Minibinder variants against a prolyl 4-hydroxylase alpha subunit domain-containing protein

The target is a prolyl 4-hydroxylase alpha subunit domain-containing protein from Pseudomonadota.

Target sequence: MSAHSPFVEARPVGGRRLFVVDGLFKPDFVRALHVILLRQSFSLSDYDTEATERIRHWKSEFPPVFFAANPLLQVWHDMVVAKTTELFAGSTLVLDRVHANAHLFGDHQHAHIDTNPGVTAIYYANPEWQDDWQGETIFYALNGEPWHALAPKPGRLAVFEGNIVHRGGVPARSCFTARLSVAFKFTGS

Starting binder sequence: GPIDPAKVREMLKHWEEYYRIDADPNATPEDLEREAEARREFVRVAAEIYGLTEEEMERILEEFGML

The predicted pose of the binder on its target:
């Protein structure tokens, strides 16, 4: 598909909305932001479900003060929020929390939902990503079958209804960097 | 105080017009004029939102690769 930049593609999952946004952020911006995000403290504290709480992955929380301290971070934050609310026009969304996840080879994220009702926007923060590094986000249909595999392309946003079951992929052995993503989680009003 | 969502949406619209043209290898001279206007408007609105001068805002955006 010939696309203007930025590019938005709708990929619904069982009638629920999922949008993939490419070209919203220039490569140099993604690189600069990646450096900032890697300087944050990560803890091995995140898990996906009560039943799987023994399987942890790396997380860094981003409170409002994190964004207010730096105009660049505030611009990034506000563009993600504005794009999300534009794509879900007609909904009243309240941003609840923002956090980064880091996955290394051998890590695991279980299939889960984020909110019901609500919306999630995932920003893919790696400045380079090769196809053979894998690490796709998998979105599941209502019958439990994997439906979309979304590569963590640099600066991409995945914007989707929070009740869509999904999981972040683990980078393959050939990937020597952490797969870095940032989730903006919105509740409905 | 809280950031005005309408101003942020305006900023996003100017950004998208700018980058759509900036990323287009087939941009015409007319497109480049629209790009320059969108760039100026993006900087102007962003500066207003974040309480900076246009010169300060532009410098930050260029330094970090947004412009």
């Amino acid at each position: 598909m010939s696309a203007h930049s930025p590019f938005v593609e709708a990929r619904p999952v069982g009638g629920r909305r999922l949008f993939v946004v490419d070209g919203l952020f220039k490569p140099d911006f993604v690189r600069a932001l990646h450096v900032i995000l890697l300087r944050q403290s990560f803890s091995l504290s995140d898990y996906d479900t009560e039943a799987t709480e023994r399987i942890r992955h790396w997380k860094s929380e981003f409170p409002p003060v994190f964004f207010a301290a730096n105009p660049l971070l505030q611009v990034w934050h506000d563009m993600v929020v504005a794009k999300t609310t534009e794509l879900f026009a007609g909904s009243t969304l309240v941003l609840d929390r923002v956090h980064a996840n880091a996955h290394l080879f051998g890590d695991h994220q279980h299939a889960h939902i984020d909110t019901n009702p609500g919306v999630t926007a995932i920003y893919y923060a790696n400045p380079e990503w090769q196809d053979d590094w894998q690490g796709e986000t998998i979105f599941y249909a209502l019958n439990g079958e994997p439906w979309h595999a979304l590569a963590p392309k640099p600066g991409r946003l995945a914007v989707f209804e929070g009740n869509i079951v999904h999981r972040g992929g683990v980078p393959a052995r050939s990937c020597f960097t952490a797969r870095l993503s940032v989730a903006f989680k919105f509740t409905g009003s | 105080g809280p950031i005005d969502p309408a101003k942020v949406r305006e900023m996003l619209k100017h950004w998208e017009e700018y980058y759509r043209i900036d990323a287009d290898p087939n941009a015409t001279p007319e497109d480049l004029e629209r790009e320059a206007e969108a760039r100026r408007e993006f900087v102007r609105v962003a500066a207003e939102i974040y309480g900076l001068t246009e010169e300060e805002m532009e410098r930050i955006l260029e330094e970090f690769g947004m412009l």

All structures and binding effects are predicted by a model that scores the interface, and none is measured.

The first mutant carries L67D, which puts an aspartate in place of the binder's C-terminal leucine, a residue that only grazes target K26. It is predicted to bind far worse than the starting sequence, which remains the parent. The model cannot place the mutant reliably, and the leucine's slight contact does not explain so large a loss.

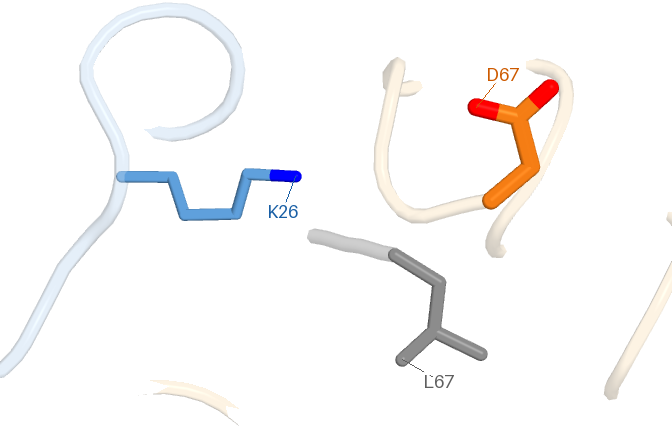
L67D beside target K26, with the old side chain in gray, the new one in orange and target residues in blue. Each close-up shows one of several predicted models, with close polar atoms joined by dashes; the text counts only contacts that most of the models share.

L12W enlarges a leucine in the binder's first helix that rests against target A82 and K83. The modelled interaction gets much weaker, and the substitution is dropped. No dependable complex emerges. A likely reason is that the rigid indole is too large for the space leucine occupies against the target helix.

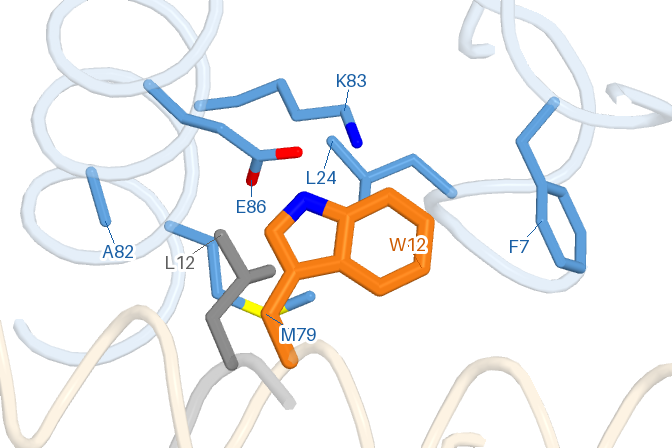
L12W with target F7, L24, M79, A82, K83 and E86.

In the binder's third helix, F64 lies against target A32 and L72, and F64W gives it a larger ring system. The score is about the same, so the parent sequence stands. Tryptophan keeps both contacts and also reaches target I36, which suggests that covering more of this nonpolar patch brings little.

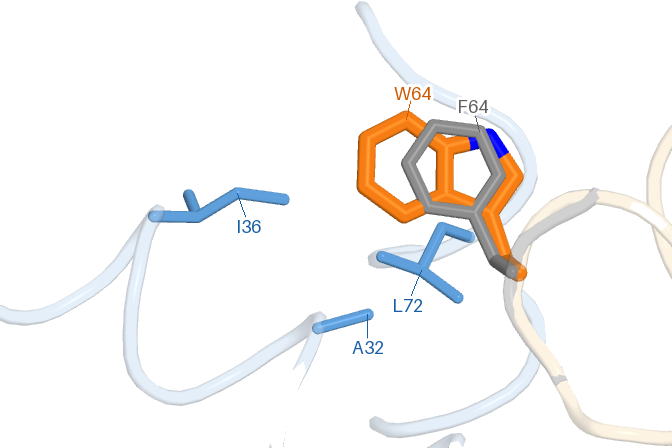
F64W with target A32, I36 and L72.

M66L changes a methionine in the binder's C-terminal loop that nestles among target F25, F29, V75 and M79. This mutant is inferior by the score and is set aside. Leucine retains only F29 and M79. Elsewhere, binder Y19, L52 and F64 lose touch with target F25, P71 and A32, respectively. A shorter, branched side chain probably cannot follow this hydrophobic surface as flexible methionine does.

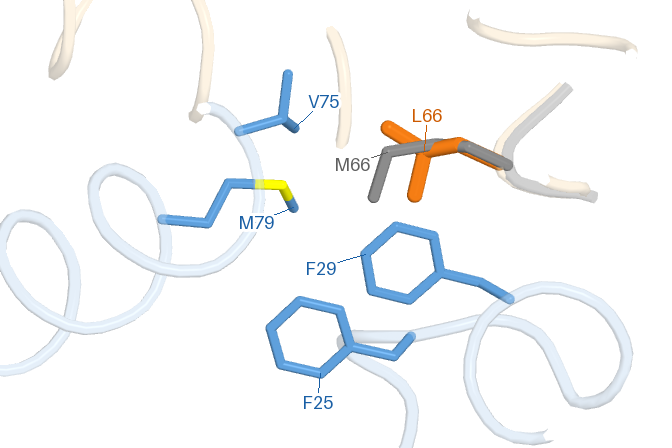
M66L with target F25, F29, V75 and M79.

L12E replaces the binder leucine next to target A82 and K83 with an acidic residue. Predicted binding is far worse, and leucine stays. The model finds no convincing bound arrangement. Although glutamate could in principle pair with K83, the cost of burying a charge in a largely nonpolar spot, near target E86, probably outweighs that.

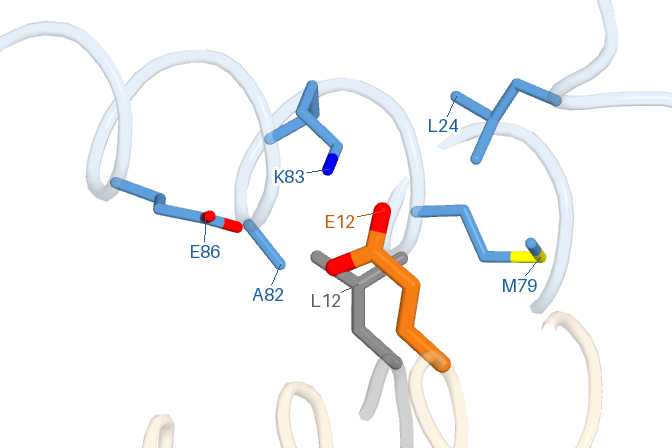
L12E with target L24, M79, A82, K83 and E86.

M66V puts valine in place of the binder methionine that contacts target F25, F29, V75 and M79. The modelled interaction weakens sharply, so the parent sequence keeps M66. There is no reliable structure to inspect, but valine is shorter than leucine and fares worse still, suggesting that this position needs reach as well as hydrophobicity.

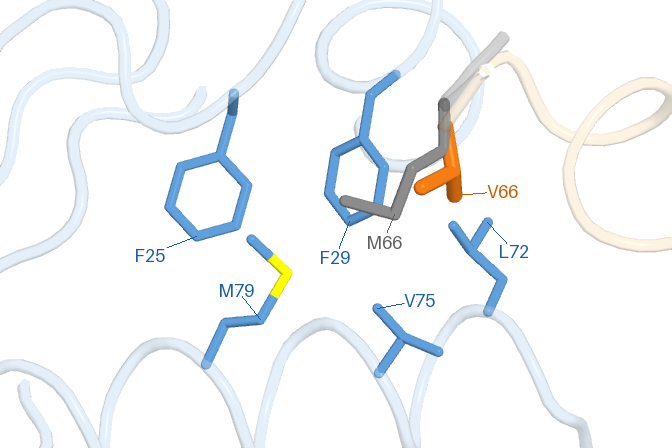
M66V with target F25, F29, L72, V75 and M79.

Y19, in the binder's first helix, lies along target G23, L24, F25 and K26, and Y19V trades its ring for a small branched side chain. The mutant is predicted to bind better and becomes the parent sequence. Valine touches target F7 and K26, while binder W15 gains packing against target L24 and binder E16 against target F7. Removing the bulky ring may let the helix settle more closely against the target's loops.

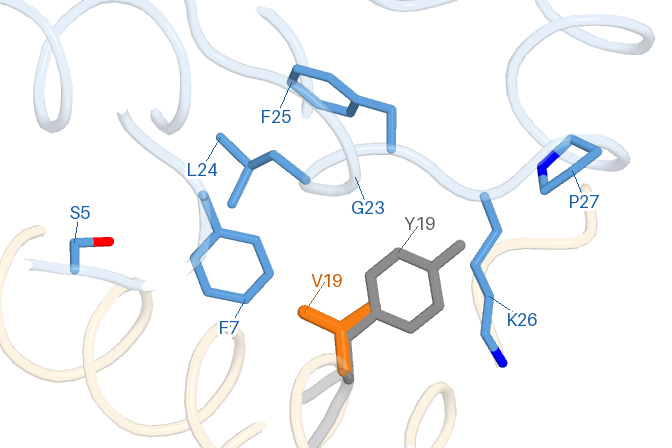
Y19V with target F7, G23, L24, F25 and K26.

E16F replaces a glutamate in the binder's first helix that contacts target F7 and L24, forms a salt bridge with target K83 and sits near the like charge of target E86. By the score it is far inferior to the new parent, and it is not kept. The binder has no well-defined placement. Losing the salt bridge, adding a bulky ring or both probably cost more than any relief of repulsion from E86.

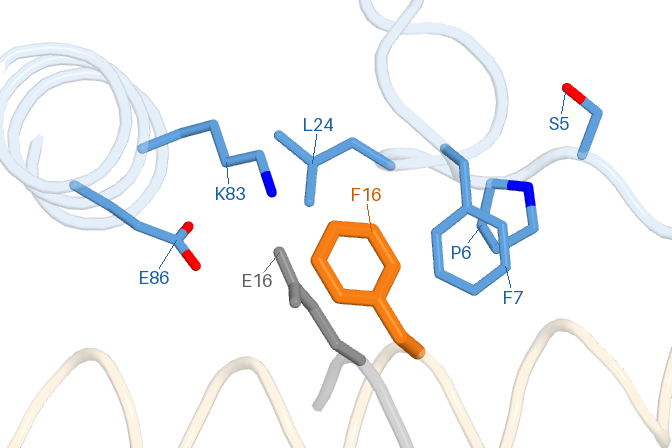
E16F with target P6, F7, L24, K83 and E86.

L12Y brings a tyrosine to the binder position where leucine meets target A82 and K83. The modelled interaction gets weaker, and the parent sequence is unchanged. Tyrosine keeps those contacts, adds target L24 and M79, and hydrogen bonds to K83. Other new contacts include a salt bridge from binder K13 to target E86, but binder E16, Y50 and I60 lose their packing against target L24, D78 and P71, respectively. The ring seems to shift the binder out of its fit. Taken with tryptophan and glutamate, this points to a site suited to a medium-sized nonpolar residue.

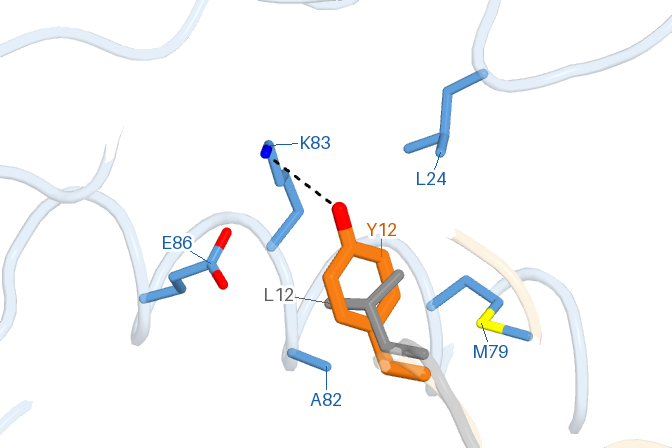
L12Y with target L24, M79, A82, K83 and E86.

W15 in the binder's first helix sits against target L24 and M79 and hydrogen bonds to the backbone of L24. W15F swaps it for a smaller ring with no hydrogen bond donor. The mutant is superior by the score, and W15F joins Y19V in the parent sequence. Phenylalanine keeps both packing contacts, while binder M11 and F42 now reach target M79 and binder I3 reaches target Q74. Less bulk plausibly lets these residues approach, more than repaying the lost hydrogen bond.

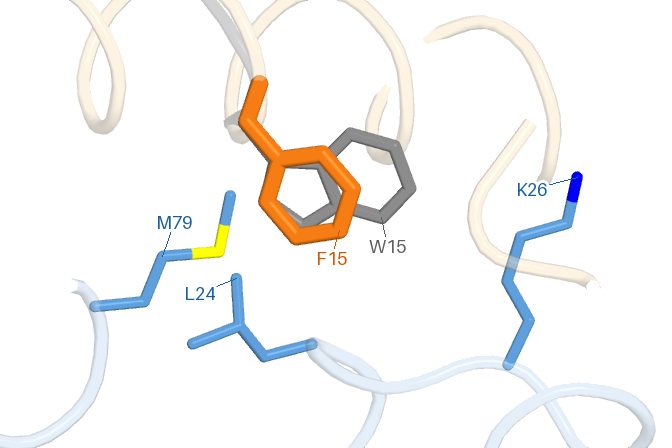
W15F with target L24, K26 and M79.

F64G removes the binder side chain that covers target A32 and L72. The modelled interaction gets stronger, and the substitution is carried forward. Glycine makes only glancing contact with target D28, F29, A32 and L72. Binder M11 and F42 move from target M79 to V75, binder L12 picks up M79, and binder I3 leaves target Q74. Since tryptophan makes no difference here, aromatic packing seems to be worth little. Glycine may instead give the end of the helix room or flexibility to reseat, though the contacts do not establish this.

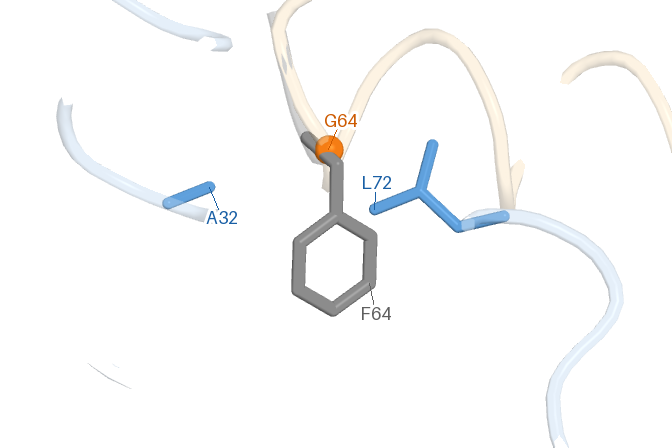
F64G with target A32 and L72.

R20V exchanges an arginine in the binder's first helix, in contact with target P6, for valine. Predicted binding is essentially unchanged, and the parent sequence keeps arginine. Valine touches target F7 as well as P6, so neither the positive charge nor the added nonpolar contact appears to matter much.

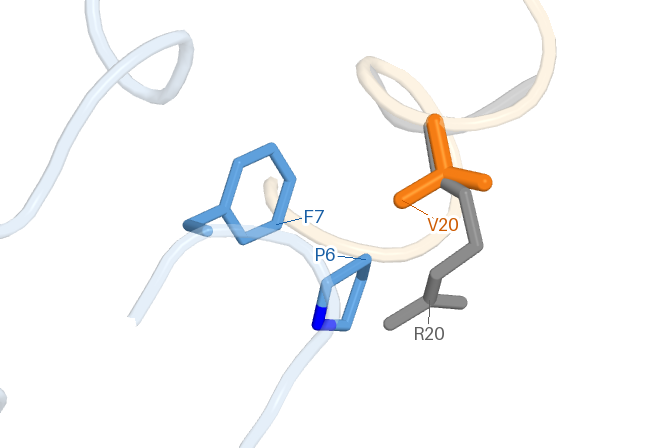
R20V with target P6 and F7.

F15A cuts the binder ring that lies on target L24 and M79 back to a methyl group. The mutant scores about level with the parent, which retains F15. Alanine only brushes M79, but binder L12 gains contact with target L24 and binder V19 with target K26. These neighbours may compensate, and the result suggests that W15F helps by removing bulk more than by supplying a particular ring.

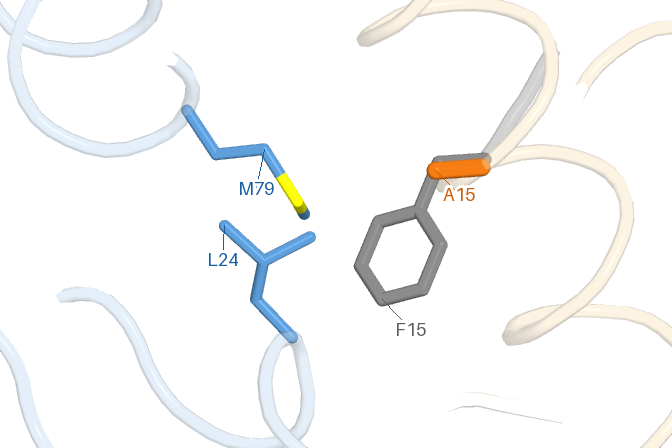
F15A with target L24 and M79.

I3V shortens a residue in the binder's N-terminal loop that has only marginal contact with target D78. The modelled interaction holds steady, and the substitution is not adopted. Valine is just as loosely associated with D78, as expected for a position at the fringe of the interface.

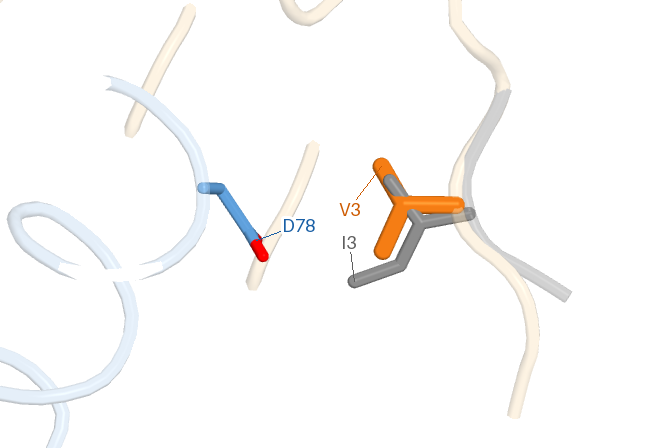
I3V with target D78.

With F15I, a branched aliphatic side chain takes the place of the binder phenylalanine against target L24 and M79. This mutant is predicted to bind about as well as the parent, so F15 again stays. Isoleucine packs against M79 alone. Binder V19 gains target K26, while binder M11 loses target V75 and binder L12 loses M79. Position 15 appears to accept quite different nonpolar residues smaller than tryptophan.

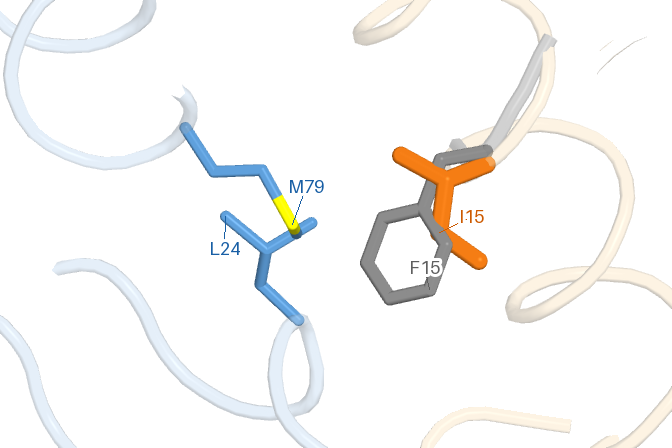
F15I with target L24 and M79.

F42, in the binder's second helix, leans on target V75, and F42M replaces it with a flexible chain. The score shows no real change, and the parent sequence is retained. Methionine hardly reaches V75, which implies that this contact contributes little.

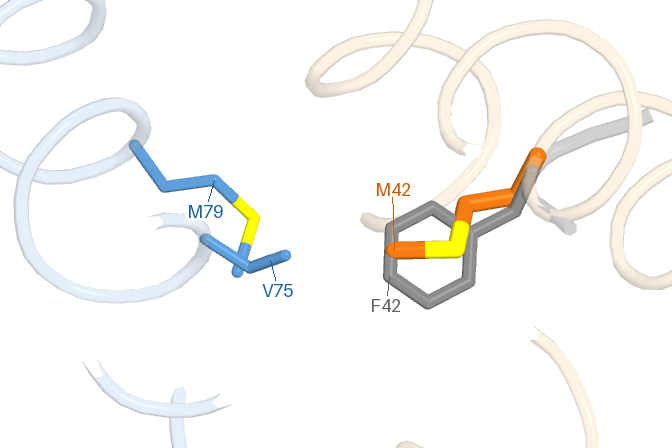
F42M with target V75 and M79.

L61F enlarges a leucine in the binder's third helix that also meets target V75. The modelled interaction is about as strong as before, and leucine is kept. Phenylalanine holds the same contact, while binder F42 shifts from target V75 to M79. The interface seems to absorb the extra bulk without benefit.

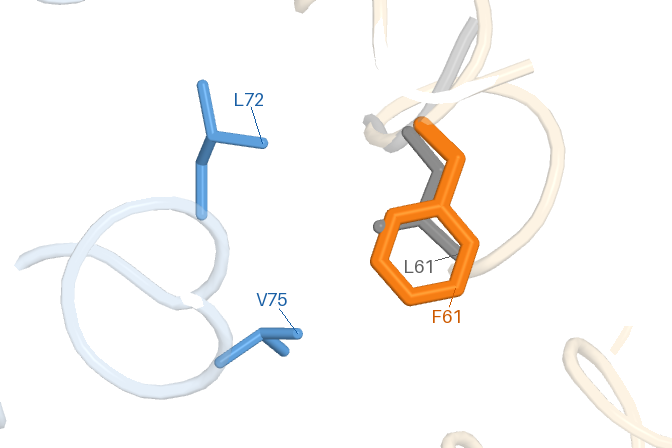
L61F with target L72 and V75.

The best design overall carries Y19V, W15F and F64G. It is predicted to bind far better than the starting sequence, and its interface is modelled with confidence.

Final binder sequence: GPIDPAKVREMLKHFEEYVRIDADPNATPEDLEREAEARREFVRVAAEIYGLTEEEMERILEEGGML

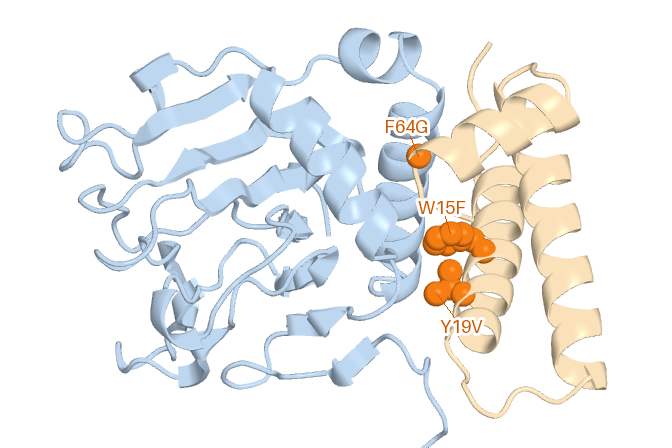
The final complex, with the target in pale blue, the binder in pale orange and the side chains that differ from the start as orange spheres.

The predictions favor a binder that covers the target's nonpolar surface around L24, F29, L72, V75, M79 and A82 without crowding it. Binder position 12 does best with leucine against target M79, A82 and K83, and position 66 with a long, flexible methionine among target F29, L72, V75, W76 and M79. Position 16 favors the glutamate that pairs with target K83, and the terminal L67 is worth keeping, although its contacts do not show why. The model also places hydrogen bonds from binder Y18 to target K26 and from binder Y50 to target D78, and a salt bridge from binder D22 to K26, but no mutant tests these.

Elsewhere the predictions favor less bulk on the binder: valine at 19, a nonpolar residue smaller than tryptophan at 15, and glycine at 64. Positions 3, 20, 42 and 61 are indifferent to the substitutions tried. The changes to avoid are large aromatics or glutamate at 12, phenylalanine at 16, shorter branched residues at 66 and aspartate at 67. Extra contacts from one side chain are a poor guide to predicted binding, which seems to depend more on how well the rest of the binder can settle against the target.